Student: The target is a DUF433 domain-containing protein. What is its binding site like?

Tutor: It spans helices and loops, mixing aromatic side chains with charges of both signs.

Student: Here is the target sequence: MIEYKAIIKRNPNKRFGKPCVRDTRITVFDVLGWLASGMTIDEIIDDFPELTVDDIKACLAYAADREHKIQHAS

And here is the starting minibinder, 82 residues long: ESEASRKAKAAVALVPKSKDAAIKAFDDLFDEQVRLLGGGPEAKDFADDYKRSIRVAIKREPNTVEELADEAVKEFEMLKAQ

Modelled complex:
Amino acid sequence: MIEYKAIIKRNPNKRFGKPCVRDTRITVFDVLGWLASGMTIDEIIDDFPELTVDDIKACLAYAADREHKIQHAS
Amino acid sequence: ESEASRKAKAAVALVPKSKDAAIKAFDDLFDEQVRLLGGGPEAKDFADDYKRSIRVAIKREPNTVEELADEAVKEFEMLKAQ
Repeated sequence: MIEYKAIIKRNPNKRFGKPCVRDTRITVFDVLGWLASGMTIDEIIDDFPELTVDDIKACLAYAADREHKIQHAS
Repeated sequence: ESEASRKAKAAVALVPKSKDAAIKAFDDLFDEQVRLLGGGPEAKDFADDYKRSIRVAIKREPNTVEELADEAVKEFEMLKAQ
């Protein structure tokens, strides 16, 4: 079970406070957009080697949780 | 509108003409922004991350390049203001 709250962090000084992977500047939205464009996990990690498979799964878990919290869309 | 914003828009205009030229224009723009911020490691990490994200966008999601560039410029301007 991926506990995304330990991986996905917000920092007001990064990406306007968007949810990022750990201490990186890579947002959940970046990862989701890359996957939706057809990039594989391996391709994403090739370009962003600081990411792990668990990090990408955390982005998906974050997105799934937002479906249950629609009114917290900010 | 800041000078960085105008340069970013000029770089976006290169995307349909030459991906290599667009990538180079963004790299040069972000390197200049790092120098204006004093060259610290946080500014370098900030620029390096946007360079990689924009390169991916140019290759895979060219319609998103303008929005991503706009975001990057706004963050650079916020960092300069502090």

How do its variants compare?

Tutor: Each candidate is set against the incumbent, the best design so far. Every structure, gain, loss and tie is computed rather than measured.

Student: The binder's E61 sits in a loop against target G33 and S37. What does E61G do?

Tutor: It scores level with the incumbent and is not kept. Glycine makes no lasting target contact, so the glutamate's contacts probably add little.

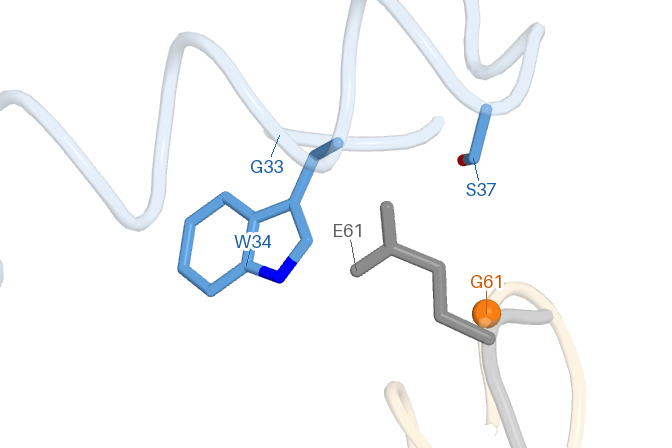
E61G near target G33, W34 and S37, with the old side chain gray, the new residue orange and target residues blue. The close-ups each come from a single predicted structure, whose polar contacts are dashed; the text counts only contacts that most of the models share.

Student: E71, in binder helix 4, forms salt bridges with target R15 and K18 and rests against F16. What about E71R?

Tutor: That candidate scores below the incumbent and cannot be placed reliably on the target. Arginine likely brings repulsion where glutamate complements the positive charges.

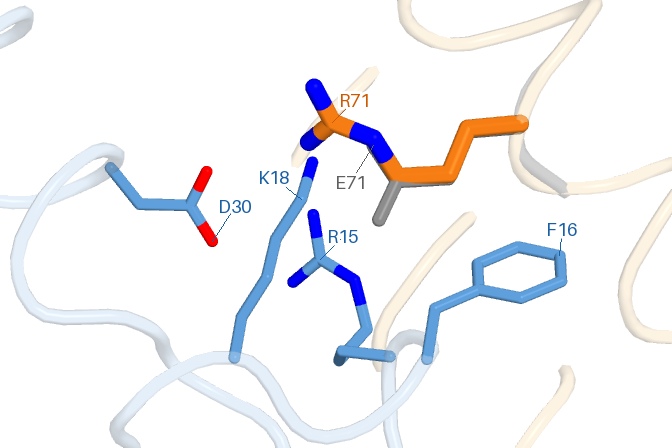
E71R laid onto the incumbent's pose, beside target R15, F16, K18 and D30.

Student: R60, in binder helix 3, touches target M39 and pairs with E43. How does R60Q fare?

Tutor: It scores about the same, so the incumbent stays. Glutamine still meets M39, but the salt bridge goes, and binder Y50 loses contact with target R15. The charge pair seems dispensable.

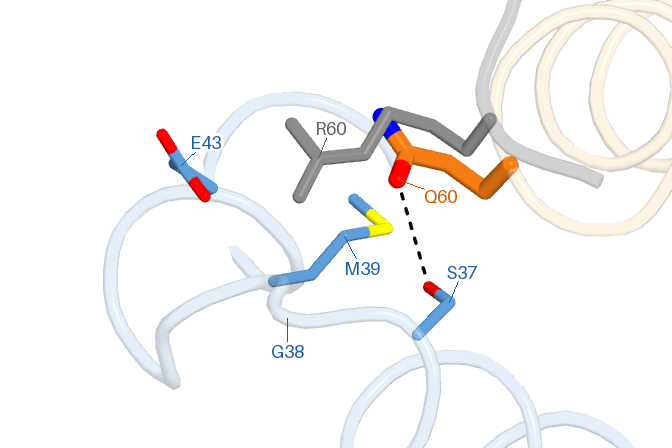
R60Q with target S37, G38, M39 and E43.

Student: D49, also in helix 3, lies against target R25, near the like charge of E50. And D49E?

Tutor: A tie, and it is not carried forward. Glutamate adds a hydrogen bond to the R25 backbone, with no evident benefit, and remains close to E50.

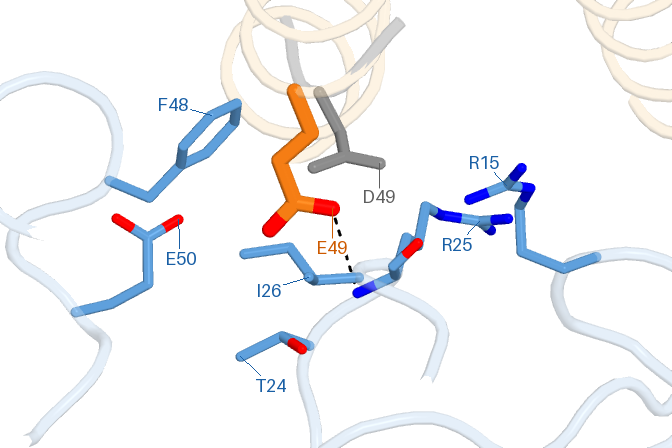
D49E among target residues including R15, R25, F48 and E50.

Student: On the same helix, R52 hydrogen-bonds to the target's D47 backbone, leans on F48 and forms a salt bridge with E50. What happens with R52S?

Tutor: It scores far below the incumbent, and no dependable pose emerges. Serine, short and uncharged, presumably cannot replace those interactions.

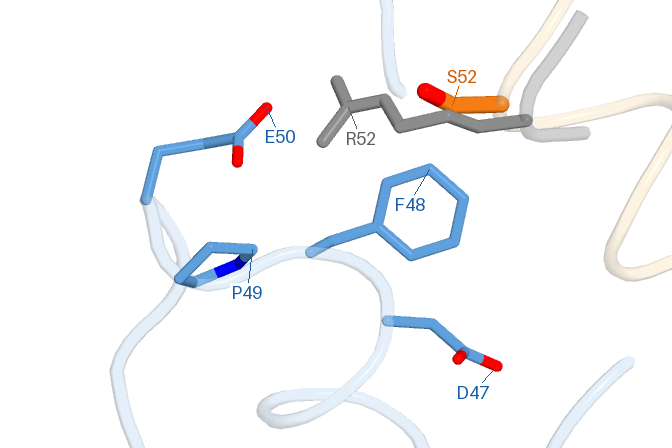
R52S beside target D47, F48, P49 and E50.

Student: F46, earlier in helix 3, rests against target R25. What does F46I give?

Tutor: This candidate scores far above the incumbent and replaces it. Isoleucine also meets R25, while binder Y50 stops packing against target R15 and binder E75 loses its hydrogen bond to the R15 backbone. These contacts do not explain the gain.

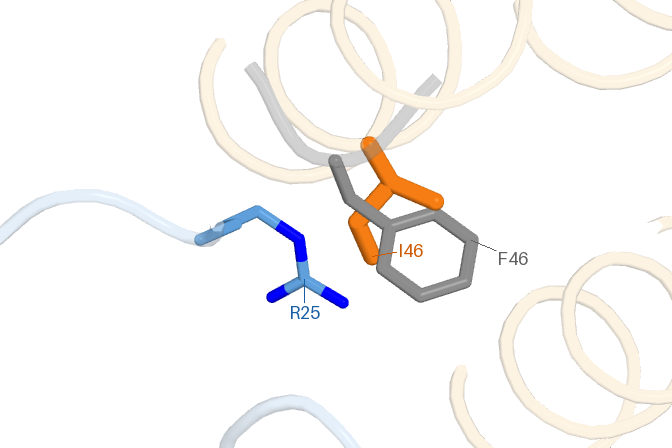
F46I next to target R25.

Student: With I46 in place, what about E71S, at the glutamate that engages target R15, K18 and F16?

Tutor: It scores below the incumbent. Serine only grazes F16 and the salt bridges vanish, although binder R60 reaches target S37 and binder E75 regains its bond to R15. Together with E71R, this suggests that the negative charge itself is useful.

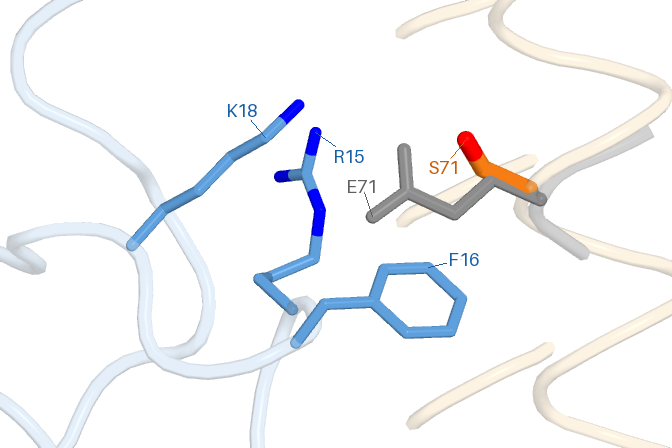
E71S with target R15, F16 and K18.

Student: R52K puts lysine where arginine meets target D47, F48 and E50. How does it compare?

Tutor: Lysine scores below arginine. It retains the F48 contact and the E50 salt bridge but loses the hydrogen bond to the D47 backbone. Arginine's broad guanidinium group can probably serve both partners at once, where lysine's amine falls short.

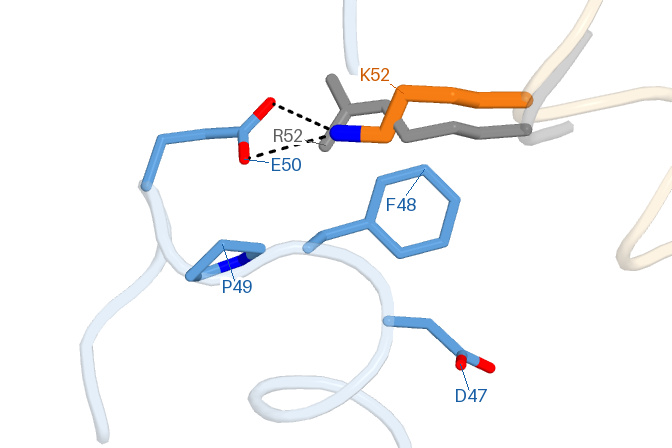
R52K beside target D47, F48, P49 and E50.

Student: Binder I46 touches target R25. What about I46M?

Tutor: It scores above the incumbent and takes its place. Methionine keeps the R25 contact, and compared with the I46 design, binder Y50 again packs against target R15 and binder E75 bonds to its backbone. A flexible, unbranched chain may fit here more easily than isoleucine or phenylalanine.

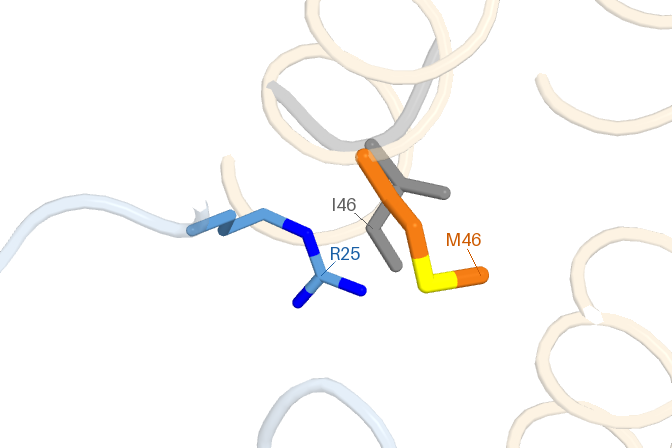
I46M next to target R25.

Student: V56, in binder helix 3, nestles among target W34, M39, D47 and F48. What does V56N do?

Tutor: The candidate scores far below the incumbent. Asparagine keeps only M39, and a salt bridge the incumbent makes between binder D49 and target R15 disappears. A polar amide is probably a poor match for this largely hydrophobic patch.

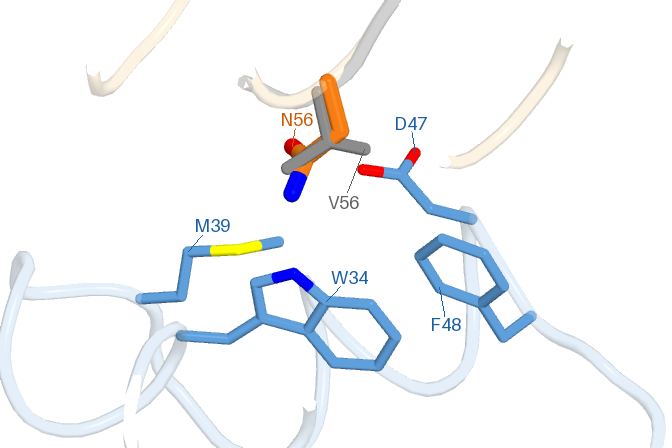
V56N among target W34, M39, D47 and F48.

Student: And R52L, placing leucine where arginine contacts target D47, F48 and E50?

Tutor: It scores far below the incumbent. The binder shifts, with leucine against target I26, D30 and F48. Binder R60 gains packing with target E43 and a salt bridge to D47, while binder E71 leaves target F16. The new contacts apparently cannot make up for arginine's polar ones.

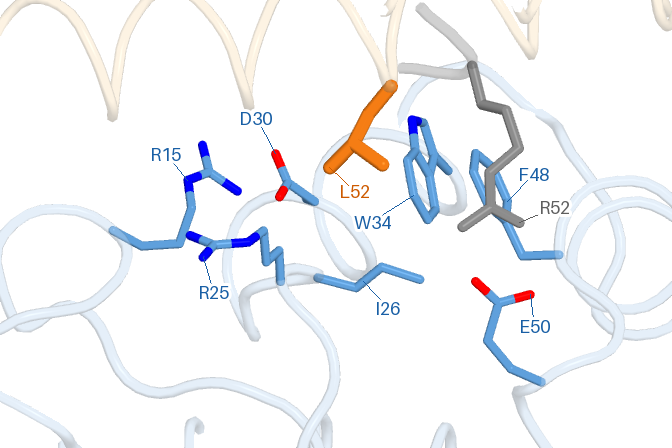
R52L with target residues including I26, D30, F48 and E50.

Student: K74, in binder helix 4, only brushes target F16 in the incumbent. How does K74Y fare?

Tutor: That substitution scores below the incumbent. Tyrosine settles against F16, but binder M78 loses its own contact with that ring. The exchange may cost more than it brings.

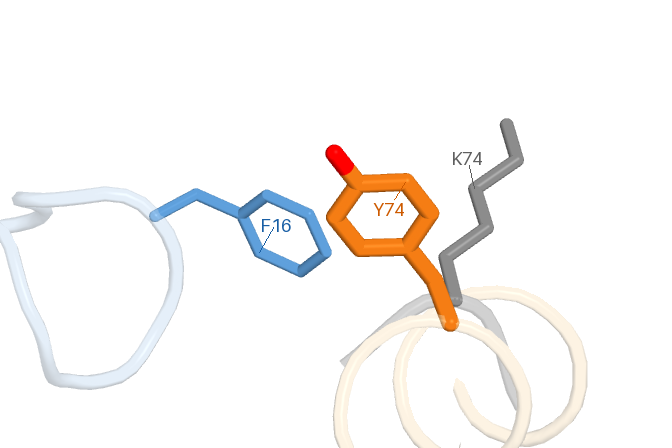
K74Y next to target F16.

Student: What about R60N, at the arginine touching target M39 and paired with E43?

Tutor: It scores on a par with the incumbent, which stays. Asparagine keeps M39 without the E43 pairing. Binder E61 and K74 gain contact with target G33 and F16 respectively, and binder D49 loses its bridge to target R15. As with glutamine, the charge at position 60 appears optional.

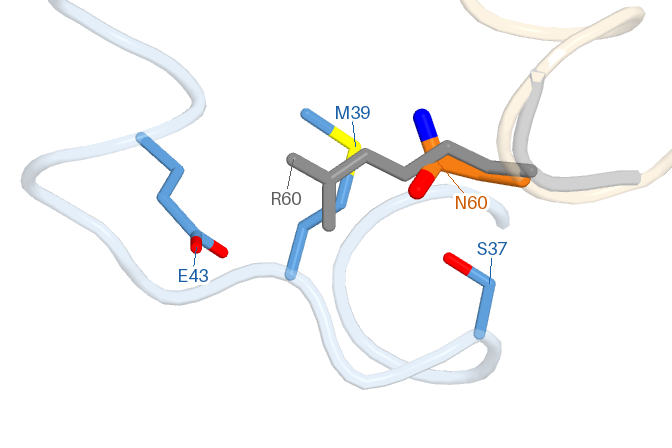
R60N with target S37, M39 and E43.

Student: R52M puts methionine in place of the arginine engaging target D47, F48 and E50. What is the result?

Tutor: It scores far below the incumbent, with no trustworthy placement. Methionine is long and flexible, but that seems insufficient without a charge or a side-chain hydrogen-bond donor.

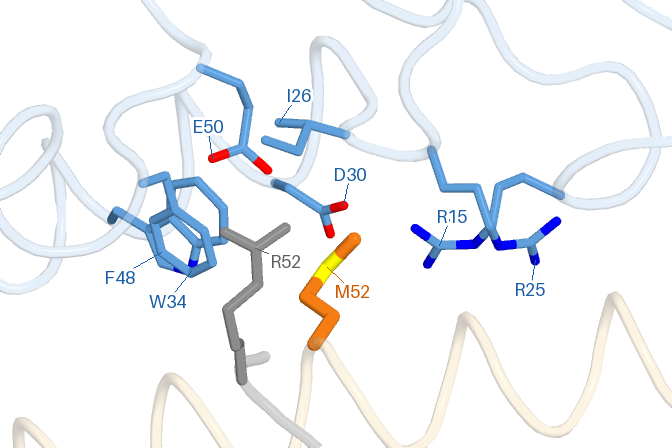
R52M with target residues including I26, D30, W34, F48 and E50.

Student: And R52E, at that same arginine beside target D47, F48 and E50?

Tutor: Glutamate also scores far below arginine, and the pose is uncertain. Its negative charge would be expected to repel E50, and it cannot donate the hydrogen bond to the D47 backbone.

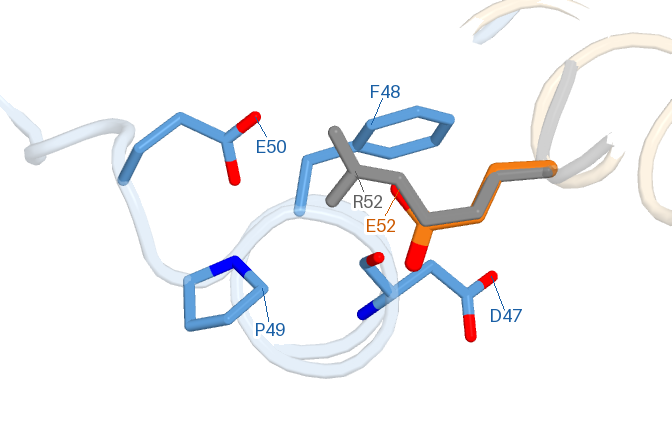
R52E laid onto the incumbent's pose, beside target D47, F48, P49 and E50.

Student: S53, in binder helix 3, makes only glancing contact with target W34 and F48. What does S53L do?

Tutor: It scores above the incumbent and is carried forward. Leucine sits against both aromatic rings, probably filling hydrophobic space that serine leaves open. Binder D49 switches its salt bridge from target R15 to R25, binder Y50 trades its R15 hydrogen bond for packing against R25, and binder E61 moves from target S37 to G33.

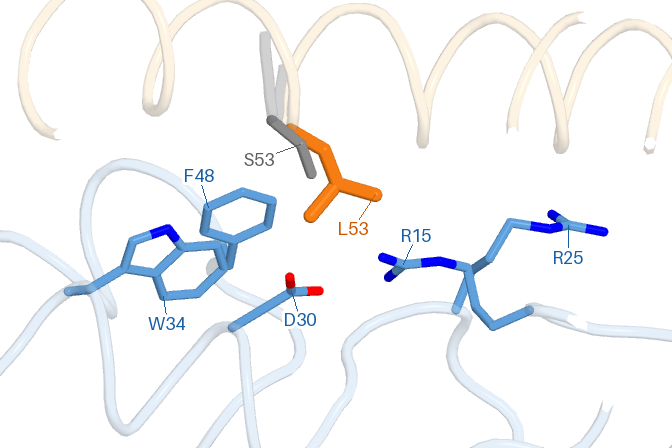
S53L with target R15, R25, D30, W34 and F48.

Student: Y50, on the same helix, now lies against target R15 and R25. What about Y50V?

Tutor: This candidate scores below the incumbent. Valine holds no consistent target contact, and binder D49 loses its bridge to R25. Binder E75 gains packing against target F16 but loses it against R25. Valine is likely too short to reach the arginines as tyrosine does.

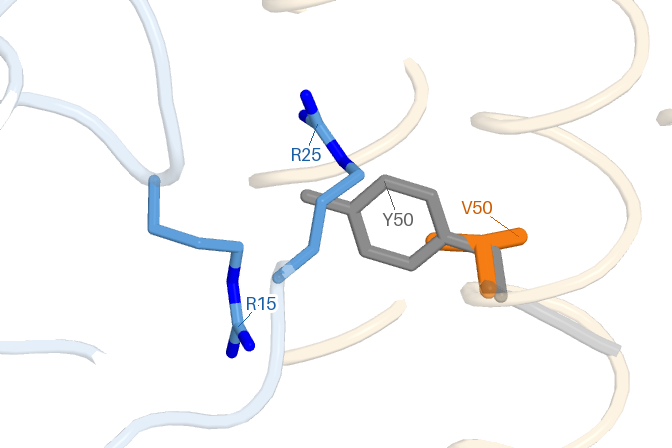
Y50V beside target R15 and R25.

Student: Which design comes out best overall?

Tutor: The one carrying F46M/S53L, which scores far above the start and has a confidently predicted interface. Its sequence is: ESEASRKAKAAVALVPKSKDAAIKAFDDLFDEQVRLLGGGPEAKDMADDYKRLIRVAIKREPNTVEELADEAVKEFEMLKAQ

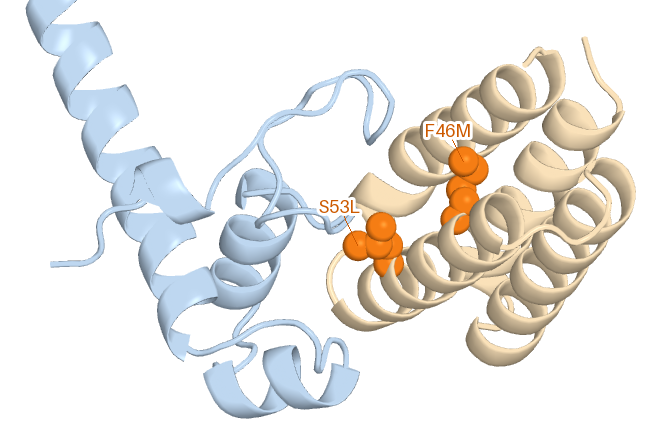
The final complex, with the target pale blue, the binder pale orange and the side chains changed by F46M/S53L as orange spheres.

Student: So what does this target want from a binder?

Tutor: On binder helix 3, the predictions favor arginine at 52, linking the target's D47 backbone, F48 and E50. Beside it they favor hydrophobic side chains, leucine at 53 and valine at 56, against target W34 and F48. They prefer methionine at 46, against target R25, over isoleucine and especially phenylalanine, and tyrosine over valine at 50, reaching target R15 and R25. On helix 4, they favor glutamate at 71, facing target R15 and K18. Binder E75 and M78 also sit in the interface, though no substitution tests them.

Binder positions 49, 60 and 61 tolerate the substitutions tried. The predictions argue against replacing R52, even with lysine, and against a polar residue such as asparagine at 56, removing or reversing the charge at 71, or tyrosine at 74.